# Mutational analysis of an antibody Fv designed against FeoA

The starting design was an antibody Fv modelled against FeoA from Methanobacteriaceae.

Target sequence: MTTVNDLKPGETGIVKRHKVKGSLGKHLKEMGLVNGTPIKLERVAPLGYPVEIRIQGFSLALRKEEAESIELE

Starting design: VH: EVQLVESGGGLVQPGGSLRLSCAASGFTLSDYYMNWVRQAPGKGLEWVGQILSKLIGSTTHYAESVKGRFTISRDDSKNSLYLQMNSLKTEDTAVYYCARADPNFYGLEYWGQGTTVTVSS VL: DIVMTQTPLSLSVTPGQPASISCKSSQSLDFSDGIDLLNWVLQKPGQSPQRLIYEASKRYSGVPDRFSGSGSGTDFTLKISRVEAEDVGVYYCMQAVKGVTFGQGTKLEIK

Predicted complex (target, then binder):
Amino acid sequence: MTTVNDLKPGETGIVKRHKVKGSLGKHLKEMGLVNGTPIKLERVAPLGYPVEIRIQGFSLALRKEEAESIELE
Amino acid sequence: EVQLVESGGGLVQPGGSLRLSCAASGFTLSDYYMNWVRQAPGKGLEWVGQILSKLIGSTTHYAESVKGRFTISRDDSKNSLYLQMNSLKTEDTAVYYCARADPNFYGLEYWGQGTTVTVSS
Amino acid sequence: DIVMTQTPLSLSVTPGQPASISCKSSQSLDFSDGIDLLNWVLQKPGQSPQRLIYEASKRYSGVPDRFSGSGSGTDFTLKISRVEAEDVGVYYCMQAVKGVTFGQGTKLEIK
């Protein structure tokens, strides 16, 4: 299973599904995080997390658990 | 439980070499970003370098003060982290800690007890 | 390099009184909207460093609620509402936005 956690900086994946919980999960759905949506890993903090993703024109910081919960095609 | 144990410190002359080890238990070391941090006698903490997780290629990064002289490596079969220190200088005298990066809360969450390196003529 | 400047470098506090430590960075620590990558670390006498605060204001599990962090951008503060004997040690701020750098440390003593 490939997730956002498998992306390298600059790489784009296609969202298959996500299991991000809580308010962030609801927010991601509102922003259009659905099957088929492109998601790009922009950069990684020096200690490995958070990672910054780009989706539908927005930037978000994800911790490891959140990145692992976004499955890619 | 997570444990990190450093070893290999000692007395060495300027220009010499020393290899530090950090044995990890309670977790798979290659799944994490691992860091070396040092503390000179009576001084504060200074980040030395890191090795990234195996998943993203085990890339290494170093502080400018040690770049070219220090090499970080990992032995997955021994679940151990290493710091090879070459061309040692008196300013490298310090207690050396290994520390595990926190993938969810963005800091250094676990630290070893440290091992002492003394570089002196 | 991002320079981290702590003030004061030393303070002596009567038990039960508050303490406040300032940390200023030479550049903004905002990694992404609203996420400041500023940590506080405590080194008690004779011990290895231990985690206290992440994201400028959030306590790690097991950290007493008398510890609070605040600030954003370039100006950050750690406060202890009522200092206890076990709080003695050196407090460091740490940034992890561009490389990793620590402040000089603030030594807290009981008087």

Binder residues carry the prefix H: (heavy) or L: (light), and target residues have none. Numbering is sequential along each chain. All structures and binding outcomes here were computed, and none came from an experiment.

The Fv sat over the target's A45–P50 loop. H:Y33, H:A101, H:L108, L:A96 and L:V100 surrounded L47, while H:Q50 hydrogen-bonded to the P46 backbone. L:F31 lay against R43, V44, A45, P50 and E52, and CDR-H3 reached Y49 and R63–E65.

Each mutant was compared with the parent sequence, the best design up to that point, and replaced it only if predicted binding improved.

## 1. H:Y33F + H:N104S + L:G99T

Predicted affinity decreased. H:F33 added contacts with V44 and P46, but H:S104 hydrogen-bonded only to E65, and both CDR-H3 bonds to the K64 backbone disappeared. L:T99 remained peripheral. With new polar contacts also forming at R63, the interface offered no clear explanation.

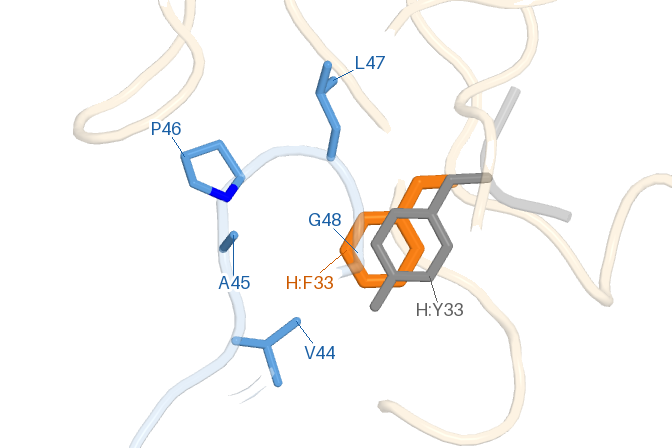
H:Y33F beside target V44–G48, with the old side chain gray, the new one orange and target residues blue. Only one of the repeated predictions is pictured each time, with dashes for its possible hydrogen bonds; only those that persist from model to model count as bonds in the text.

## 2. H:Q50L + H:Y106I + H:G107K

Predicted binding was much weaker, and the complex could not be modelled reliably. Leucine cannot reproduce the H:Q50 hydrogen bond to P46, and lysine may have crowded L47 where glycine had only grazed it. H:Y106 had contacted Y49, P50 and R63, but its contribution was not isolated.

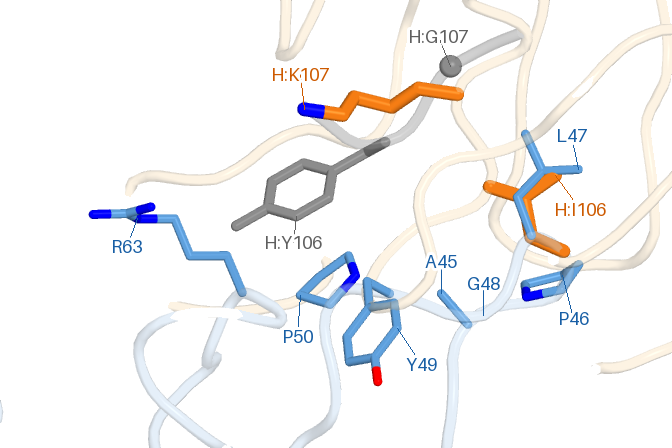
H:Y106I + H:G107K superimposed on the parent pose, beside target A45–P50 and R63.

## 3. H:N35Y + L:F31I

This pair was predicted to diminish binding greatly, leaving no dependable orientation. Branched isoleucine may have fitted poorly where the flat L:F31 ring had lain. A bulky tyrosine at H:35, bordering L47, could also have interfered.

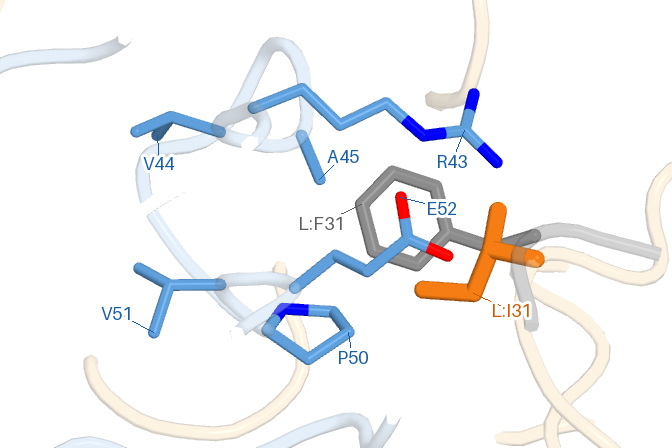
L:F31I overlaid on the parent pose, near target R43–A45 and P50–E52.

## 4. L:S32A + L:V97A

Predicted affinity increased, and both mutations were carried forward. L:S32 had only skimmed the target, whereas alanine settled against E52 and A61, suggesting that a small nonpolar group suited this spot. L:A97, like the valine before it, hardly reached P46, although it may have contributed.

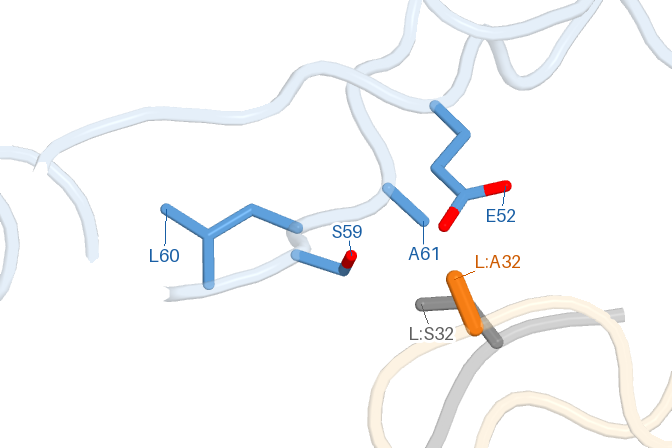
L:S32A with target E52 and S59–A61.

## 5. L:F31L + L:K98F + L:G99Y

Predicted binding weakened sharply, and the Fv could not be placed with confidence. Leucine kept L:31 hydrophobic but lacked the ring that had spanned R43–A45 and P50–E52. Two new aromatics near P46 may also have disturbed CDR-L3, particularly the one replacing flexible glycine.

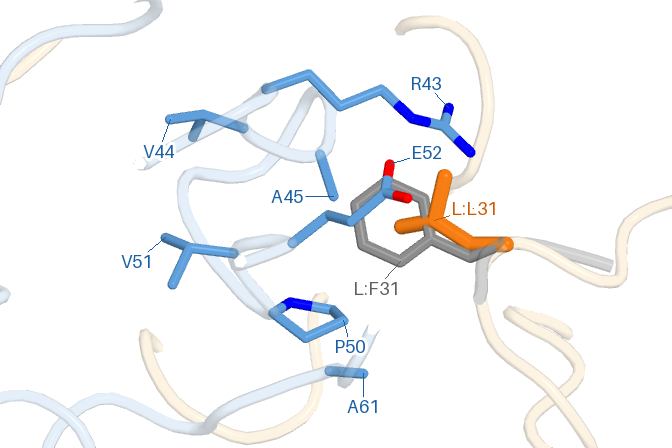
L:F31L placed on the parent pose, with target R43–A45, P50–E52 and A61.

## 6. H:Y106V + L:D33L + L:V100Y

Predicted affinity fell steeply, with no reliable binding mode. In the parent sequence, H:Y106 had touched Y49, P50 and R63, L:D33 had touched L60, and L:V100 had flanked L47. Crowding of L47 by the larger tyrosine was one plausible cause.

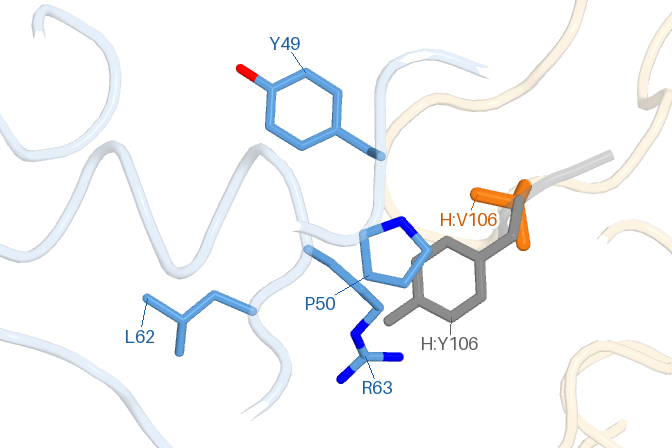
H:Y106V with target Y49, P50, L62 and R63.

## 7. H:I56R + H:N104E + L:D33G

These mutations were predicted to boost binding and entered the parent sequence. Unlike isoleucine, the long H:R56 reached the target and hydrogen-bonded to the N5 backbone. H:E104 gave up the contacts with R63–E65, and L:G33 lost L60. Elsewhere, H:Y106 bonded to R63, L:A32 met L60 and L:I35 met P50. Together, the gains apparently outweighed the losses, which included a backbone bond from L:F31 to R43.

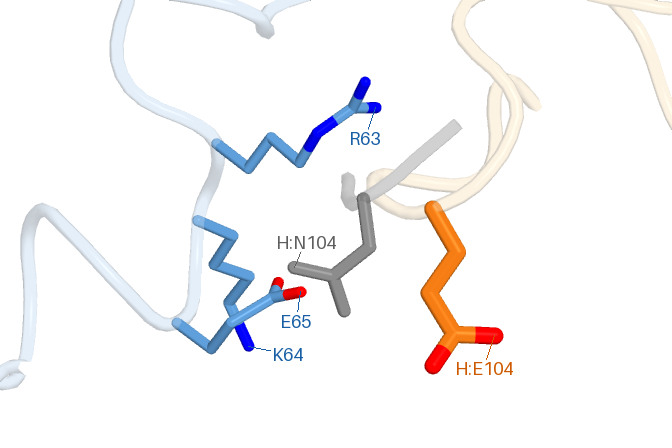
H:N104E with target R63–E65.

## 8. L:I35L + L:A96I + L:V100I

Predicted binding was far weaker. L:L35 kept P50 and A61 but lost R63, while both new isoleucines still touched L47. These modest contact changes did not explain so large a decline, although extra bulk around L47 may have strained the fit.

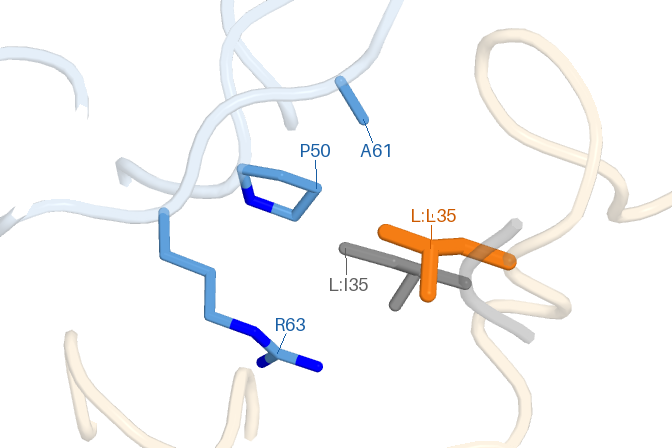
L:I35L with target P50, A61 and R63.

## 9. H:Y33H + H:N35F + L:F31M + L:K98R

A large decrease in predicted affinity followed. H:F35 pressed against L47 while H:L108 and L:V100 lost it, suggesting that the ring disrupted the pocket. H:H33 no longer reached P46, and L:R98 brought positive charge close to R43. L:M31 retained the phenylalanine's partners and added A61, so lost contacts there were not the explanation.

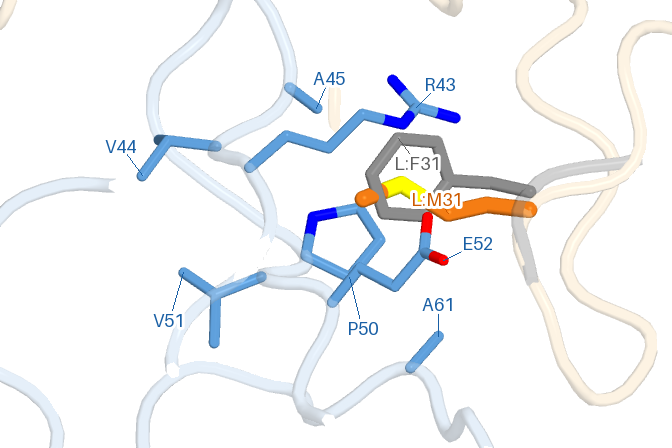
L:F31M with target R43–A45, P50–E52 and A61.

## 10. H:E109A + L:D30L + L:G34Q + L:K98I

Predicted binding was stronger, and this mutant became the parent sequence. Where glycine had made no lasting contact, L:Q34 rested against L60 and A61 and hydrogen-bonded to the A61 backbone. Its reach and polar amide offered the likeliest explanation, though no mutant isolated it. H:A109 and L:L30 stayed off the target, L:I98 only brushed P46, and H:R56 gained a bond to the L7 backbone.

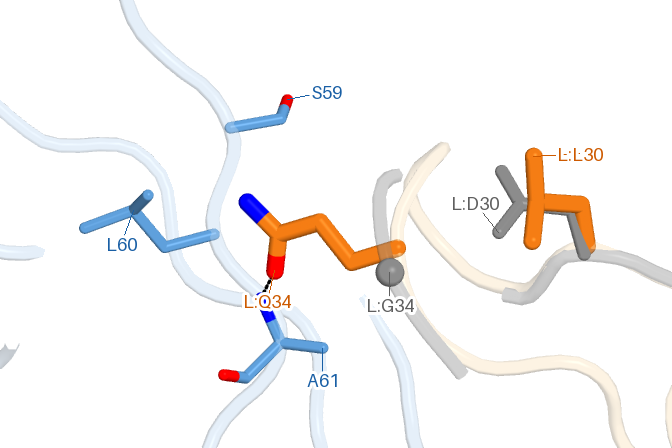
L:G34Q + L:D30L with target S59–A61.

## 11. H:L29I + H:G57D + L:L29V

Predicted affinity was essentially unchanged, so the parent sequence was retained. H:D57 formed a new salt bridge with K8, but such pairs often gain little over hydration. Residue 29 engaged the target in neither chain.

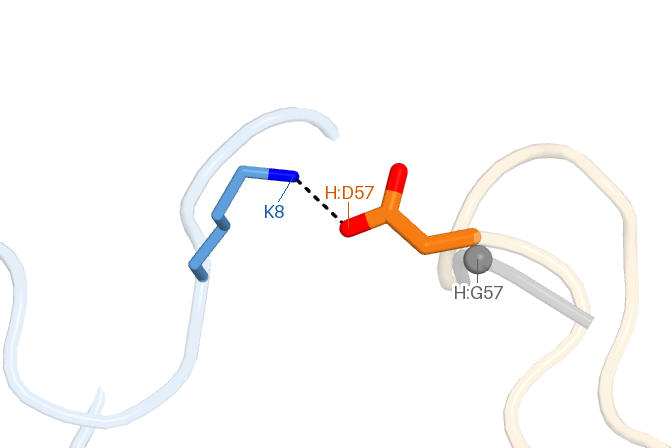
H:G57D with target K8.

## 12. H:Q50V + H:P103I + L:F31V + L:Q34F

This combination was predicted to diminish binding severely and gave no trustworthy structure of the complex. It removed both glutamines that had bonded to the target backbone, the L:F31 ring, and the proline lying against Y49 and K64. Any of these losses could have mattered.

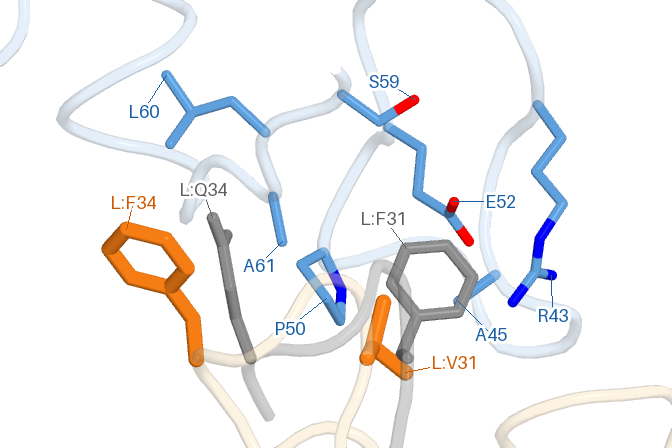
L:F31V + L:Q34F with target R43, A45, P50, E52 and S59–A61.

## 13. L:L29V + L:D36N

Predicted binding stayed about the same. Neither CDR-L1 position held a persistent contact before or after mutation, consistent with tolerance of conservative changes there.

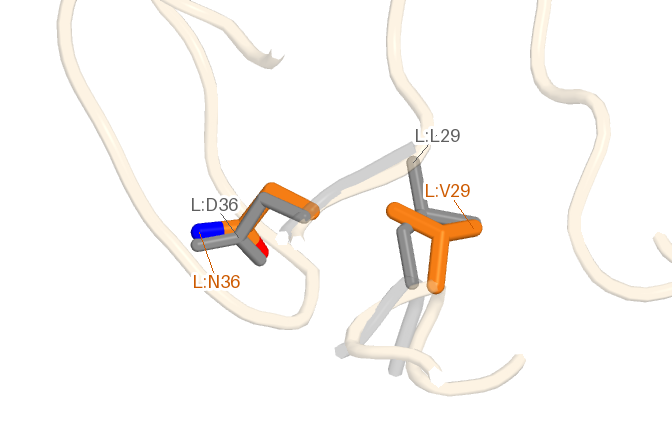
L:L29V + L:D36N, with no target residue near enough to draw.

## 14. H:G57D + H:S58G

The pair left predicted affinity roughly level. H:D57 again paired with K8, H:G58 remained out of contact, and H:R56 lost its bond to N5. The salt bridge again brought no evident net benefit.

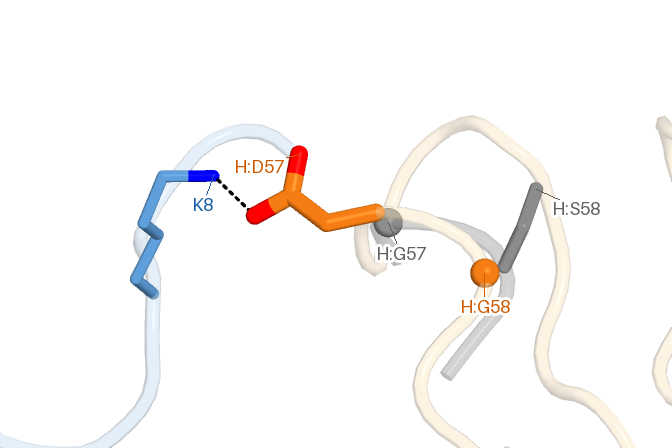
H:G57D + H:S58G with target K8.

## 15. H:Y106D + L:I98Y

Predicted binding was comparable to that of the parent sequence. H:D106 kept P50 but lost Y49 and R63, while L:Y98 only grazed R43 and P46. Unless L:Y98 compensated, the H:Y106 ring was dispensable here, suggesting that other mutations drove the declines in mutants 2 and 6.

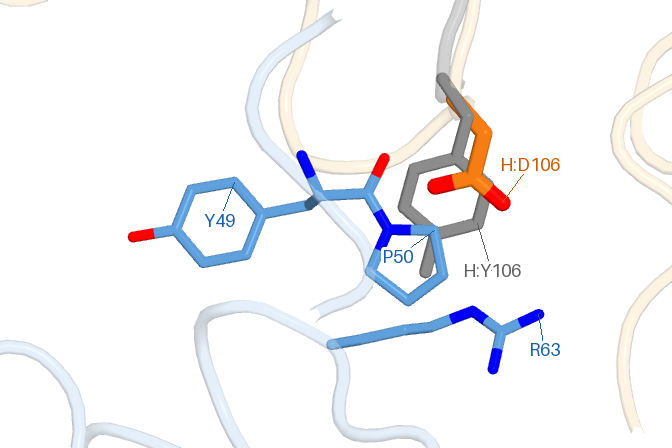
H:Y106D with target Y49, P50 and R63.

## 16. H:L29I + H:S58G

No appreciable change in predicted affinity resulted. Neither position engaged the target. H:R56 traded its bonds to N5 and L7 for contact with V44 and a bond to the G48 backbone, suggesting that it had similarly favorable alternatives.

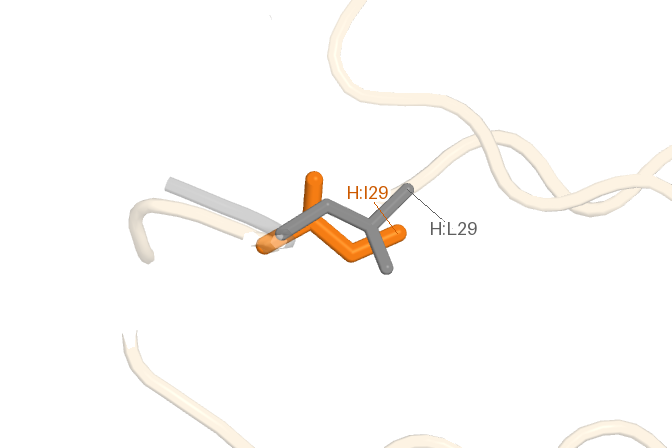
H:L29I, with no target residue within drawing range.

## Final design and interface preferences

The best design was mutant 10, which incorporated the mutations of mutants 4 and 7. Its interface was modelled with confidence, and its predicted binding was much stronger than that of the starting design.

Final sequence: VH: EVQLVESGGGLVQPGGSLRLSCAASGFTLSDYYMNWVRQAPGKGLEWVGQILSKLRGSTTHYAESVKGRFTISRDDSKNSLYLQMNSLKTEDTAVYYCARADPEFYGLAYWGQGTTVTVSS VL: DIVMTQTPLSLSVTPGQPASISCKSSQSLLFAGQIDLLNWVLQKPGQSPQRLIYEASKRYSGVPDRFSGSGSGTDFTLKISRVEAEDVGVYYCMQAAIGVTFGQGTKLEIK

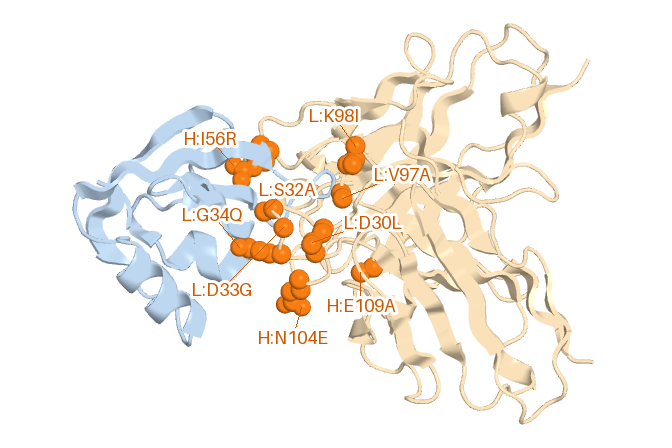
The final complex, with FeoA pale blue, the Fv pale orange and side chains differing from the start as orange spheres.

The predictions favored a close hydrophobic fit around target L47, supplied by H:Y33, H:A101, H:L108 and the small L:A96 and L:V100. They also favored keeping glutamine at H:50 to bond to the P46 backbone, and phenylalanine at L:31 across R43, A45 and P50–E52. Every mutant that replaced either fared far worse, although each carried other mutations.

Around this core, predicted gains accompanied a small nonpolar residue at L:32 and long hydrogen-bonding side chains that reached the target backbone: L:Q34 to A61, and H:R56 to N5 and L7. The contacts of H:N104 and the H:Y106 ring appeared replaceable, and a salt bridge to K8 added little. The predictions chiefly argued against replacing L:F31 or H:Q50, and against adding bulk beside L47 at H:35, H:107, L:96 or L:100.